# Design review: an antibody Fv against an antibiotic biosynthesis monooxygenase

The starting design is an antibody Fv set against a largely helical face of an antibiotic biosynthesis monooxygenase from Actinomycetota.

Target: MVGVLARFEFIAGHEEEISRFFAEGRAIVEGQPVSTGWYAARLGPTTYAAFAVFATEADRDGLLAAGGPVLSKTYGHLFAVPPTFDKADIVEHRTPAPVE

Starting design: VH: DVQLQESGPSLVKPSQTLSLTCSVTGDSISSYIWSWIRKFPGNRLEYMGYVLYSGTTNYNPSLKSRISITRDTSKNQYYLDLNSVTTEDTATYYCANSGEAYWGQGTLVTVSA VL: DIVLTQSPATLSVTPGNSVSLSCRASQSVGSLLHWYQQKSHESPRLLIKAASTRVSGIPSRFSGSGSGTDFTLSINSVETEDFGMYFCQQANLLDRTFGGGTKLEIK

Here is the predicted structure of the unmutated complex.
């Protein structure tokens, strides 16, 4: 079980576009549904992170390679600095069972 | 539940543009991938492309010079335009969403002189 | 483009017997492979997503396995309602393709 931590620093004053970026990121994950957990979080006014979990490195690397070009086509101008992506092994986890 | 319904002409002449509408009810198109797929005679499926809420698209490379997929968020609809059709474009056309978990009923489009 | 080769093209089976359908990818797709059923005059129905995850409402006699390039859809104890076309799909966001299909028919 593997993951990725993405960190984003955006240019100021683009809150609506940043919100759309993360909504479209969720759409990307739904369209290539190999992630078993995906979270996007705001850490500060222009600082965000996302964390995603996958069964395999191949599934993680495939989603990153496919999703990046789709999103950067529209949203690449929003980044104050290039995003970072830290690949990780999952050492502990808990996900509640879905409500039926 | 999400429901999808294709609409448009059932007959198109060669060299014309095939234009279809997908109407979406039961959910907004805001958070999902919205796709067009077609089924040829002989049961071959072809993925044509998709559109996102932002208008961002991705197209099958074999169709890239002829295809346009657009959306109207106020009507909760998205559209297929396929230019310069030939008889080889005769197929049943489907709209689909959410990684193709929900499909429209399909509409047969015949390209004939 | 990733080519998906499904075999056999036609599979004849007596209801009650079990079958396996094969899908082979021209390059690795990890676990990103879906299985669809399409009966006559119906839209495709998603059965299995991401190689092995059965979609809610799909009978437990359907199961998927495999990763990388070789994938199998298994139907344990085929029922008369199961006859029709079965398609695999790889759903990479930049290159989404379908296999050629397997027709499951009554023997």

Numbering is sequential along each chain; residues marked heavy or light are the binder's, and the rest are the target's. Every structure and binding outcome here is a computed prediction, not a measurement.

Heavy CDR-H2 reaches target Glu24, Lys73 and Thr74. Heavy CDR-H1 and light CDR-L3 meet at target Gly31, where a helix gives way to a loop, while light CDR-L1 lies along target Gln32 to Val34 and hydrogen-bonds to Asp59. This is the first working design, and each mutant is compared with the working design of the moment.

## 1. Heavy Ile33Tyr + light Leu94Tyr

Heavy Ile33 rests on target Gly31, and light Leu94 on Ala66. With both edits, predicted binding deteriorates sharply. No reliable pose emerges. Aromatic rings may crowd these close approaches to small residues, but neither edit can be blamed individually.

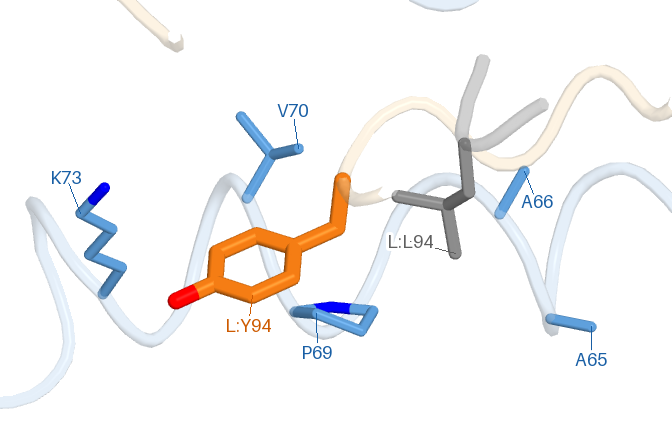
Light Leu94Tyr near target Ala66 and Val70, with the old side chain gray, the new one orange and target residues blue. Only one of the repeated predictions is pictured each time, with dashes for its possible hydrogen bonds; the description keeps to bonds found in a majority of the models.

## 2. Heavy Tyr53Leu

Heavy Tyr53, in CDR-H2, only grazes target Arg20 and Glu24. With leucine here, the Fv is expected to bind about as strongly, so the working design stands. Leucine packs against both residues and hydrogen-bonds to Glu24 through its backbone, while heavy Ser54 gains contact with Tyr75. These additions bring no evident benefit.

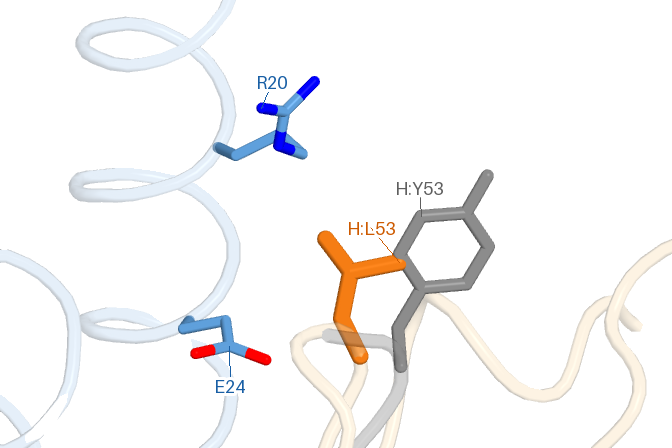
Heavy Tyr53Leu with target Arg20 and Glu24.

## 3. Light His34Arg

Light His34 lies against target Pro33. This mutant is predicted to bind more loosely. Arginine hydrogen-bonds to the Gly31 backbone instead, and light Leu93 loses Ala66. The new bond apparently does not repay the lost packing.

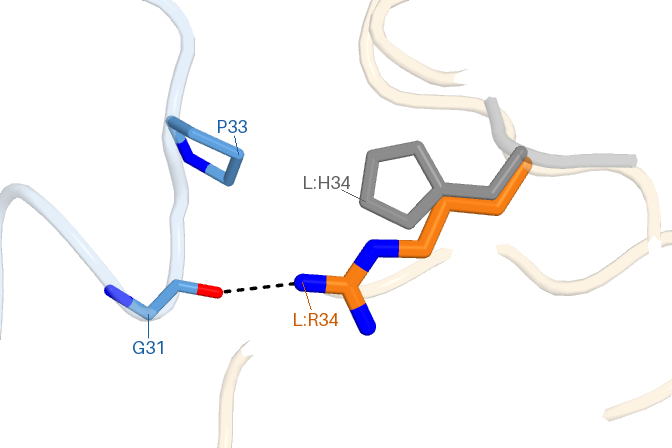
Light His34Arg with target Gly31 and Pro33.

## 4. Light Leu32Asn

Light Leu32, in CDR-L1, packs against target Gln32 and Val34. The edit strengthens predicted binding and joins the working design. Asparagine touches the same two residues, so the contacts do not explain the gain; a small amide may suit this partly polar loop.

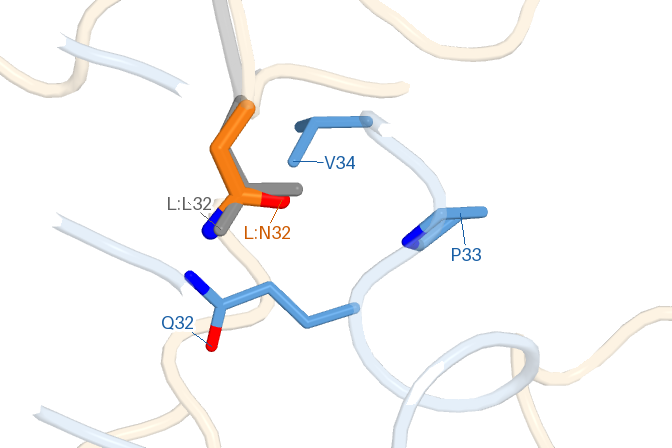
Light Leu32Asn with target Gln32, Pro33 and Val34.

## 5. Light Leu93Thr

Light Leu93, in CDR-L3, nestles among target Ile28, Gly31, Gln32 and Ala66, with its backbone hydrogen-bonded to Gln32. Modelled binding deteriorates greatly. Threonine holds no lasting contact, although heavy Leu52 picks up Ile28. It is probably too short and polar to fill the site.

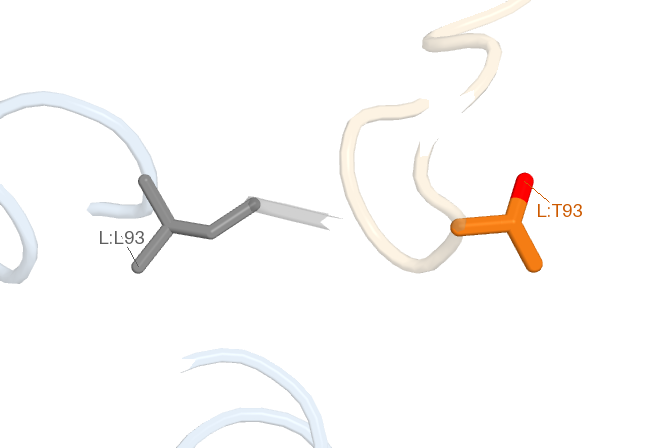
Light Leu93Thr, with the old binder laid onto the new pose and no target residue near enough to draw.

## 6. Light Ser31Arg + light Ser56Leu

Light Ser31 hydrogen-bonds to target Asp59 through both backbone and side chain; light Ser56, in CDR-L2, has no stable contact. So edited, the Fv is expected to bind about as strongly, and neither edit is kept. Light Arg31 retains the backbone bond and packs on Asp59, perhaps offsetting the lost hydroxyl bond. Light Leu56 remains out of contact.

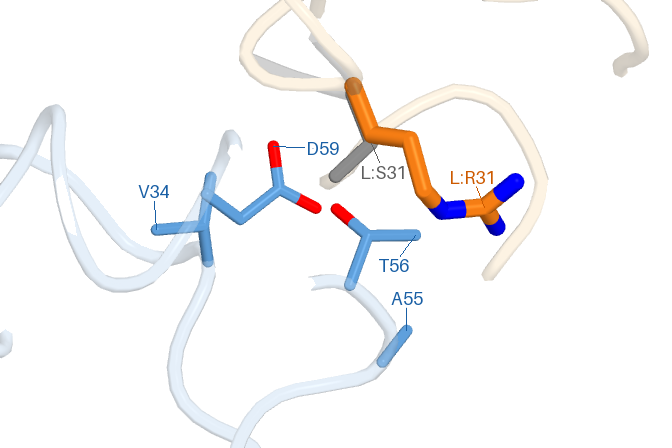
Light Ser31Arg with target Val34 and Asp59.

## 7. Heavy Tyr53Lys

In the current working design, heavy Tyr53 packs on target Arg20 and bonds to Glu24 through its backbone. The lysine mutant is predicted to bind far more loosely. It has no dependable pose, possibly because its positive charge sits poorly beside Arg20.

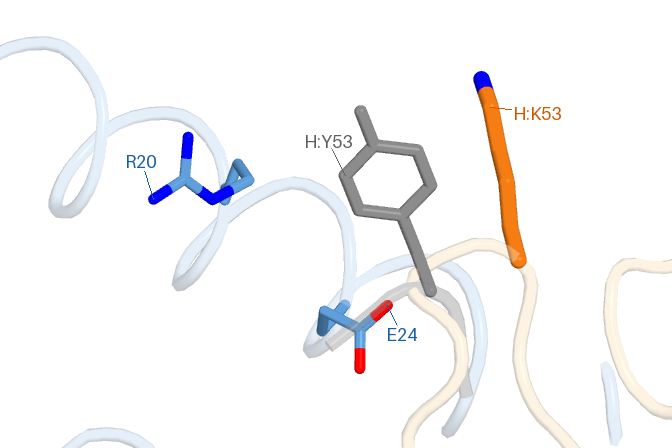
Heavy Tyr53Lys with target Arg20 and Glu24.

## 8. Light Leu93Arg

Light Leu93 bridges target Ile28, Gly31, Gln32 and Ala66. This edit greatly weakens computed binding. Arginine merely brushes Ala66, and new contacts elsewhere (heavy Leu52 with Ile28, heavy Asn58 with Val70, light Ala91 with Gln32) fail to compensate. Like threonine, it seems a poor substitute for leucine's hydrophobic fit.

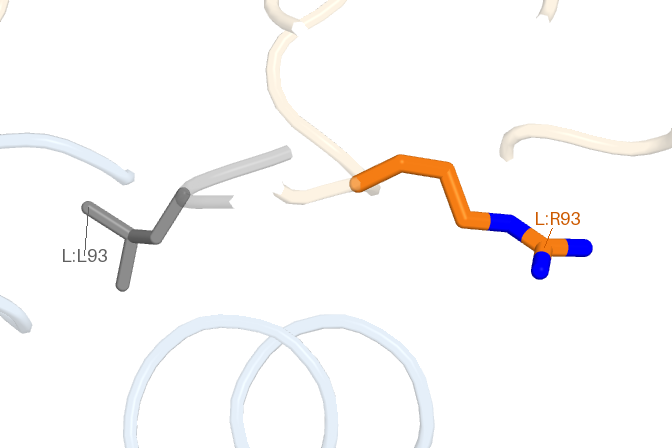
Light Leu93Arg, with the old binder laid onto the new pose and no target residue within drawing range.

## 9. Light Asn32Phe

Light Asn32 sits against target Gln32 and Val34. With phenylalanine, predicted binding deteriorates severely. The pose becomes uncertain, consistent with this spot preferring a small polar group to hydrophobic bulk.

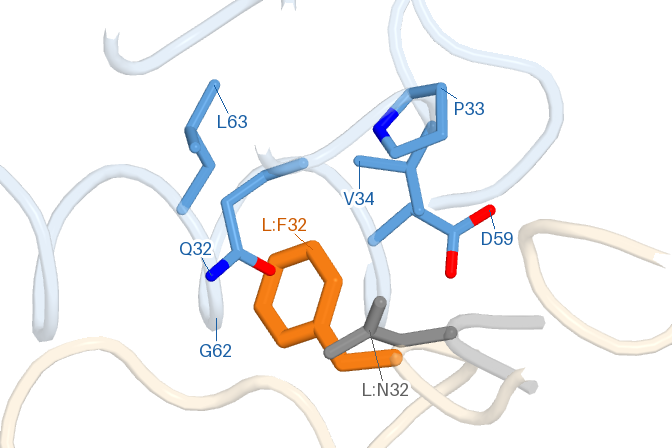
Light Asn32Phe with target Gln32, Val34, Asp59 and Leu63.

## 10. Heavy Tyr53Leu

Heavy Tyr53 contacts target Arg20 and Glu24, and the Fv now carries light Asn32, unlike in mutant 2. With leucine, it is expected to bind more strongly, and the edit is carried forward. The Arg20 packing and backbone bond to Glu24 are unchanged, leaving the gain unexplained. An edit's value may depend on the surrounding design.

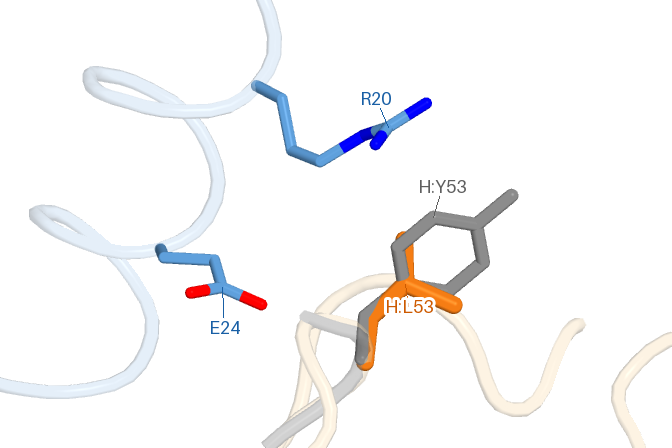
Heavy Tyr53Leu beside target Arg20 and Glu24.

## 11. Light Arg96Trp

Light Arg96, in CDR-L3, hydrogen-bonds to the backbone of target Gly31. The mutant is modelled as binding much more loosely. No convincing pose forms; a rigid indole probably cannot reproduce arginine's flexible reach to that carbonyl.

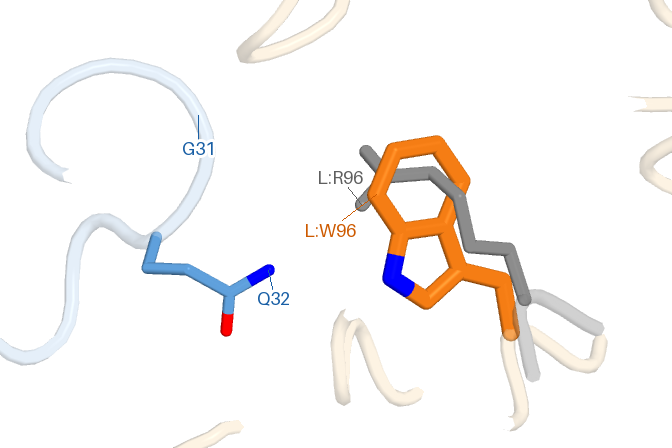
Light Arg96Trp with target Gly31 and Gln32.

## 12. Heavy Leu53Trp + heavy Thr56Phe

Heavy Leu53 touches target Arg20 and bonds to Glu24 through its backbone, while heavy Thr56 hydrogen-bonds to Thr74. Together the edits strengthen predicted binding, and both enter the working design. Tryptophan keeps leucine's contacts, and phenylalanine trades the Thr74 bond for packing on Val70 and Lys73. Broad rings plausibly cover valine and the long arginine and lysine side chains well, though the credit cannot be divided.

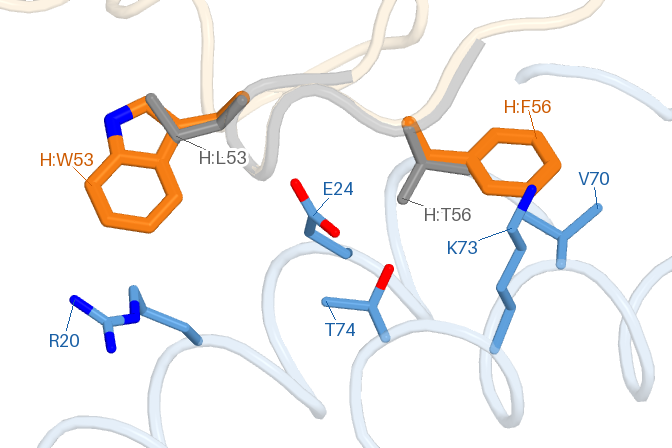
Heavy Leu53Trp + heavy Thr56Phe with target Arg20, Glu24, Val70, Lys73 and Thr74.

## 13. Light Asn92His

Light Asn92, in CDR-L3, only skims target Gln32 and Ala66. Computed binding deteriorates steeply. Histidine grazes Gln32, Ala58 and Gly62, and light Ala91 gains a backbone bond to Gln32, but light Leu93 loses its packing on Ile28, Gly31 and Gln32. The edit likely unseats its neighbor.

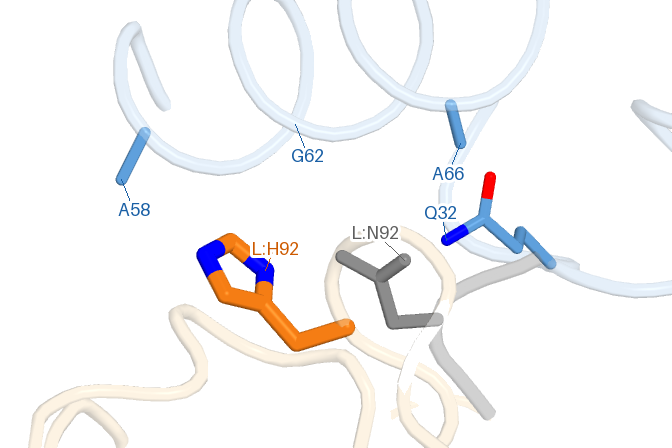
Light Asn92His with target Gln32, Ala58, Gly62 and Ala66.

## 14. Light Arg96Ser

Light Arg96 reaches the backbone of target Gly31. With serine, the Fv is expected to bind less strongly. Serine makes no persistent contact, and heavy Ile33 also loses Gly31, suggesting that arginine helps hold both chains against this residue.

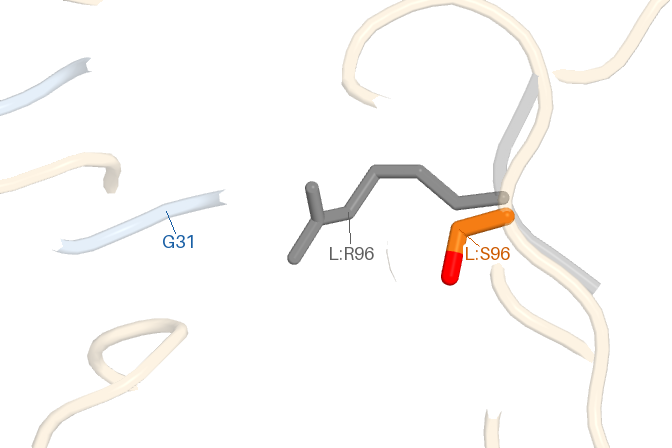
Light Arg96Ser with target Gly31.

## 15. Light Ser31Leu

Light Ser31 makes two hydrogen bonds to target Asp59. The mutant is predicted to bind far more loosely. Its pose is unresolved. Since the larger arginine is tolerated in mutant 6, the likelier problem is a nonpolar group facing a carboxylate.

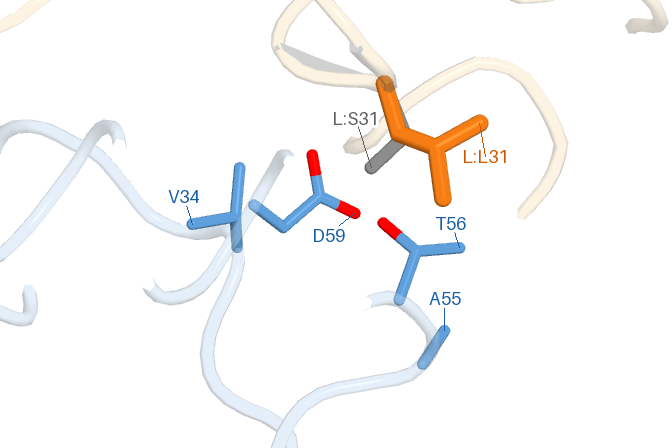
Light Ser31Leu laid onto the earlier design's pose, with target Val34 and Asp59.

## 16. Light Asn32Leu

Light Asn32 touches target Gln32 and Val34, and this edit restores the starting residue. It greatly weakens modelled binding. Leucine meets the same partners, so the contacts again give no explanation, but the result agrees with mutants 4 and 9.

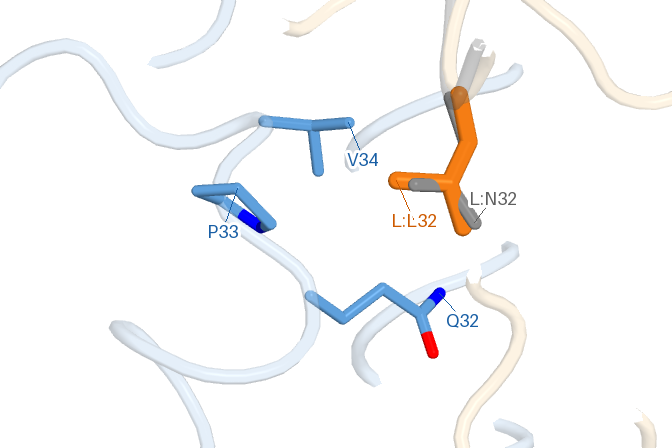
Light Asn32Leu with target Gln32, Pro33 and Val34.

## 17. Heavy Ser54Asn

Heavy Ser54, in CDR-H2, hydrogen-bonds to target Glu24 through backbone and side chain. Predicted binding deteriorates drastically. No trustworthy pose remains; the longer amide may be unable to match serine's tight paired geometry.

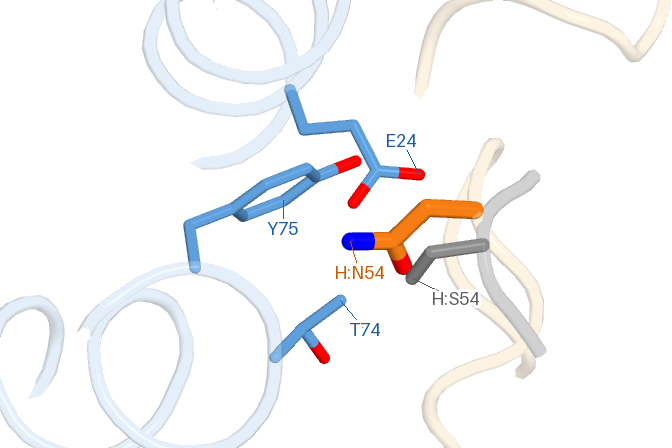
Heavy Ser54Asn laid onto the earlier design's pose, with target Glu24, Thr74 and Tyr75.

## The final design and what the target wants

The best design is mutant 12, which differs from the start by light Leu32Asn + heavy Tyr53Trp + heavy Thr56Phe. It is predicted to bind far better, with a confidently modelled interface that also places heavy Tyr32 and heavy Ser98 against target Glu30.

Final design: VH: DVQLQESGPSLVKPSQTLSLTCSVTGDSISSYIWSWIRKFPGNRLEYMGYVLWSGFTNYNPSLKSRISITRDTSKNQYYLDLNSVTTEDTATYYCANSGEAYWGQGTLVTVSA VL: DIVLTQSPATLSVTPGNSVSLSCRASQSVGSNLHWYQQKSHESPRLLIKAASTRVSGIPSRFSGSGSGTDFTLSINSVETEDFGMYFCQQANLLDRTFGGGTKLEIK

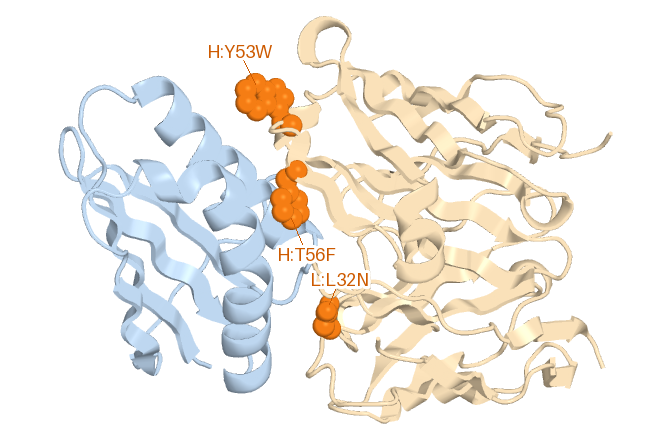
The final complex, with the target pale blue, the binder pale orange and side chains that differ from the start as orange spheres.

At the center, the predictions favor hydrophobic light Leu93 among target Ile28, Gly31, Gln32 and Ala66, with light Asn92 preserved beside it and light Arg96 reaching the Gly31 backbone. Along the target loop, they favor small, polar light Asn32 and the ring of light His34 on Pro33.

The target's acids appear to want polar partners: heavy Ser54 for Glu24, and light Ser31, or possibly arginine, for Asp59. Added bulk is favored in CDR-H2, where heavy Trp53 and heavy Phe56, tested only together, cover target Arg20, Val70 and Lys73.

The predictions argue against hydrophobic residues at light 31 and 32, polar or charged ones at light 93, lysine at heavy 53, and paired tyrosines at heavy 33 and light 94. Above all, they disfavor gaining new contacts at the cost of the packing around target Gly31.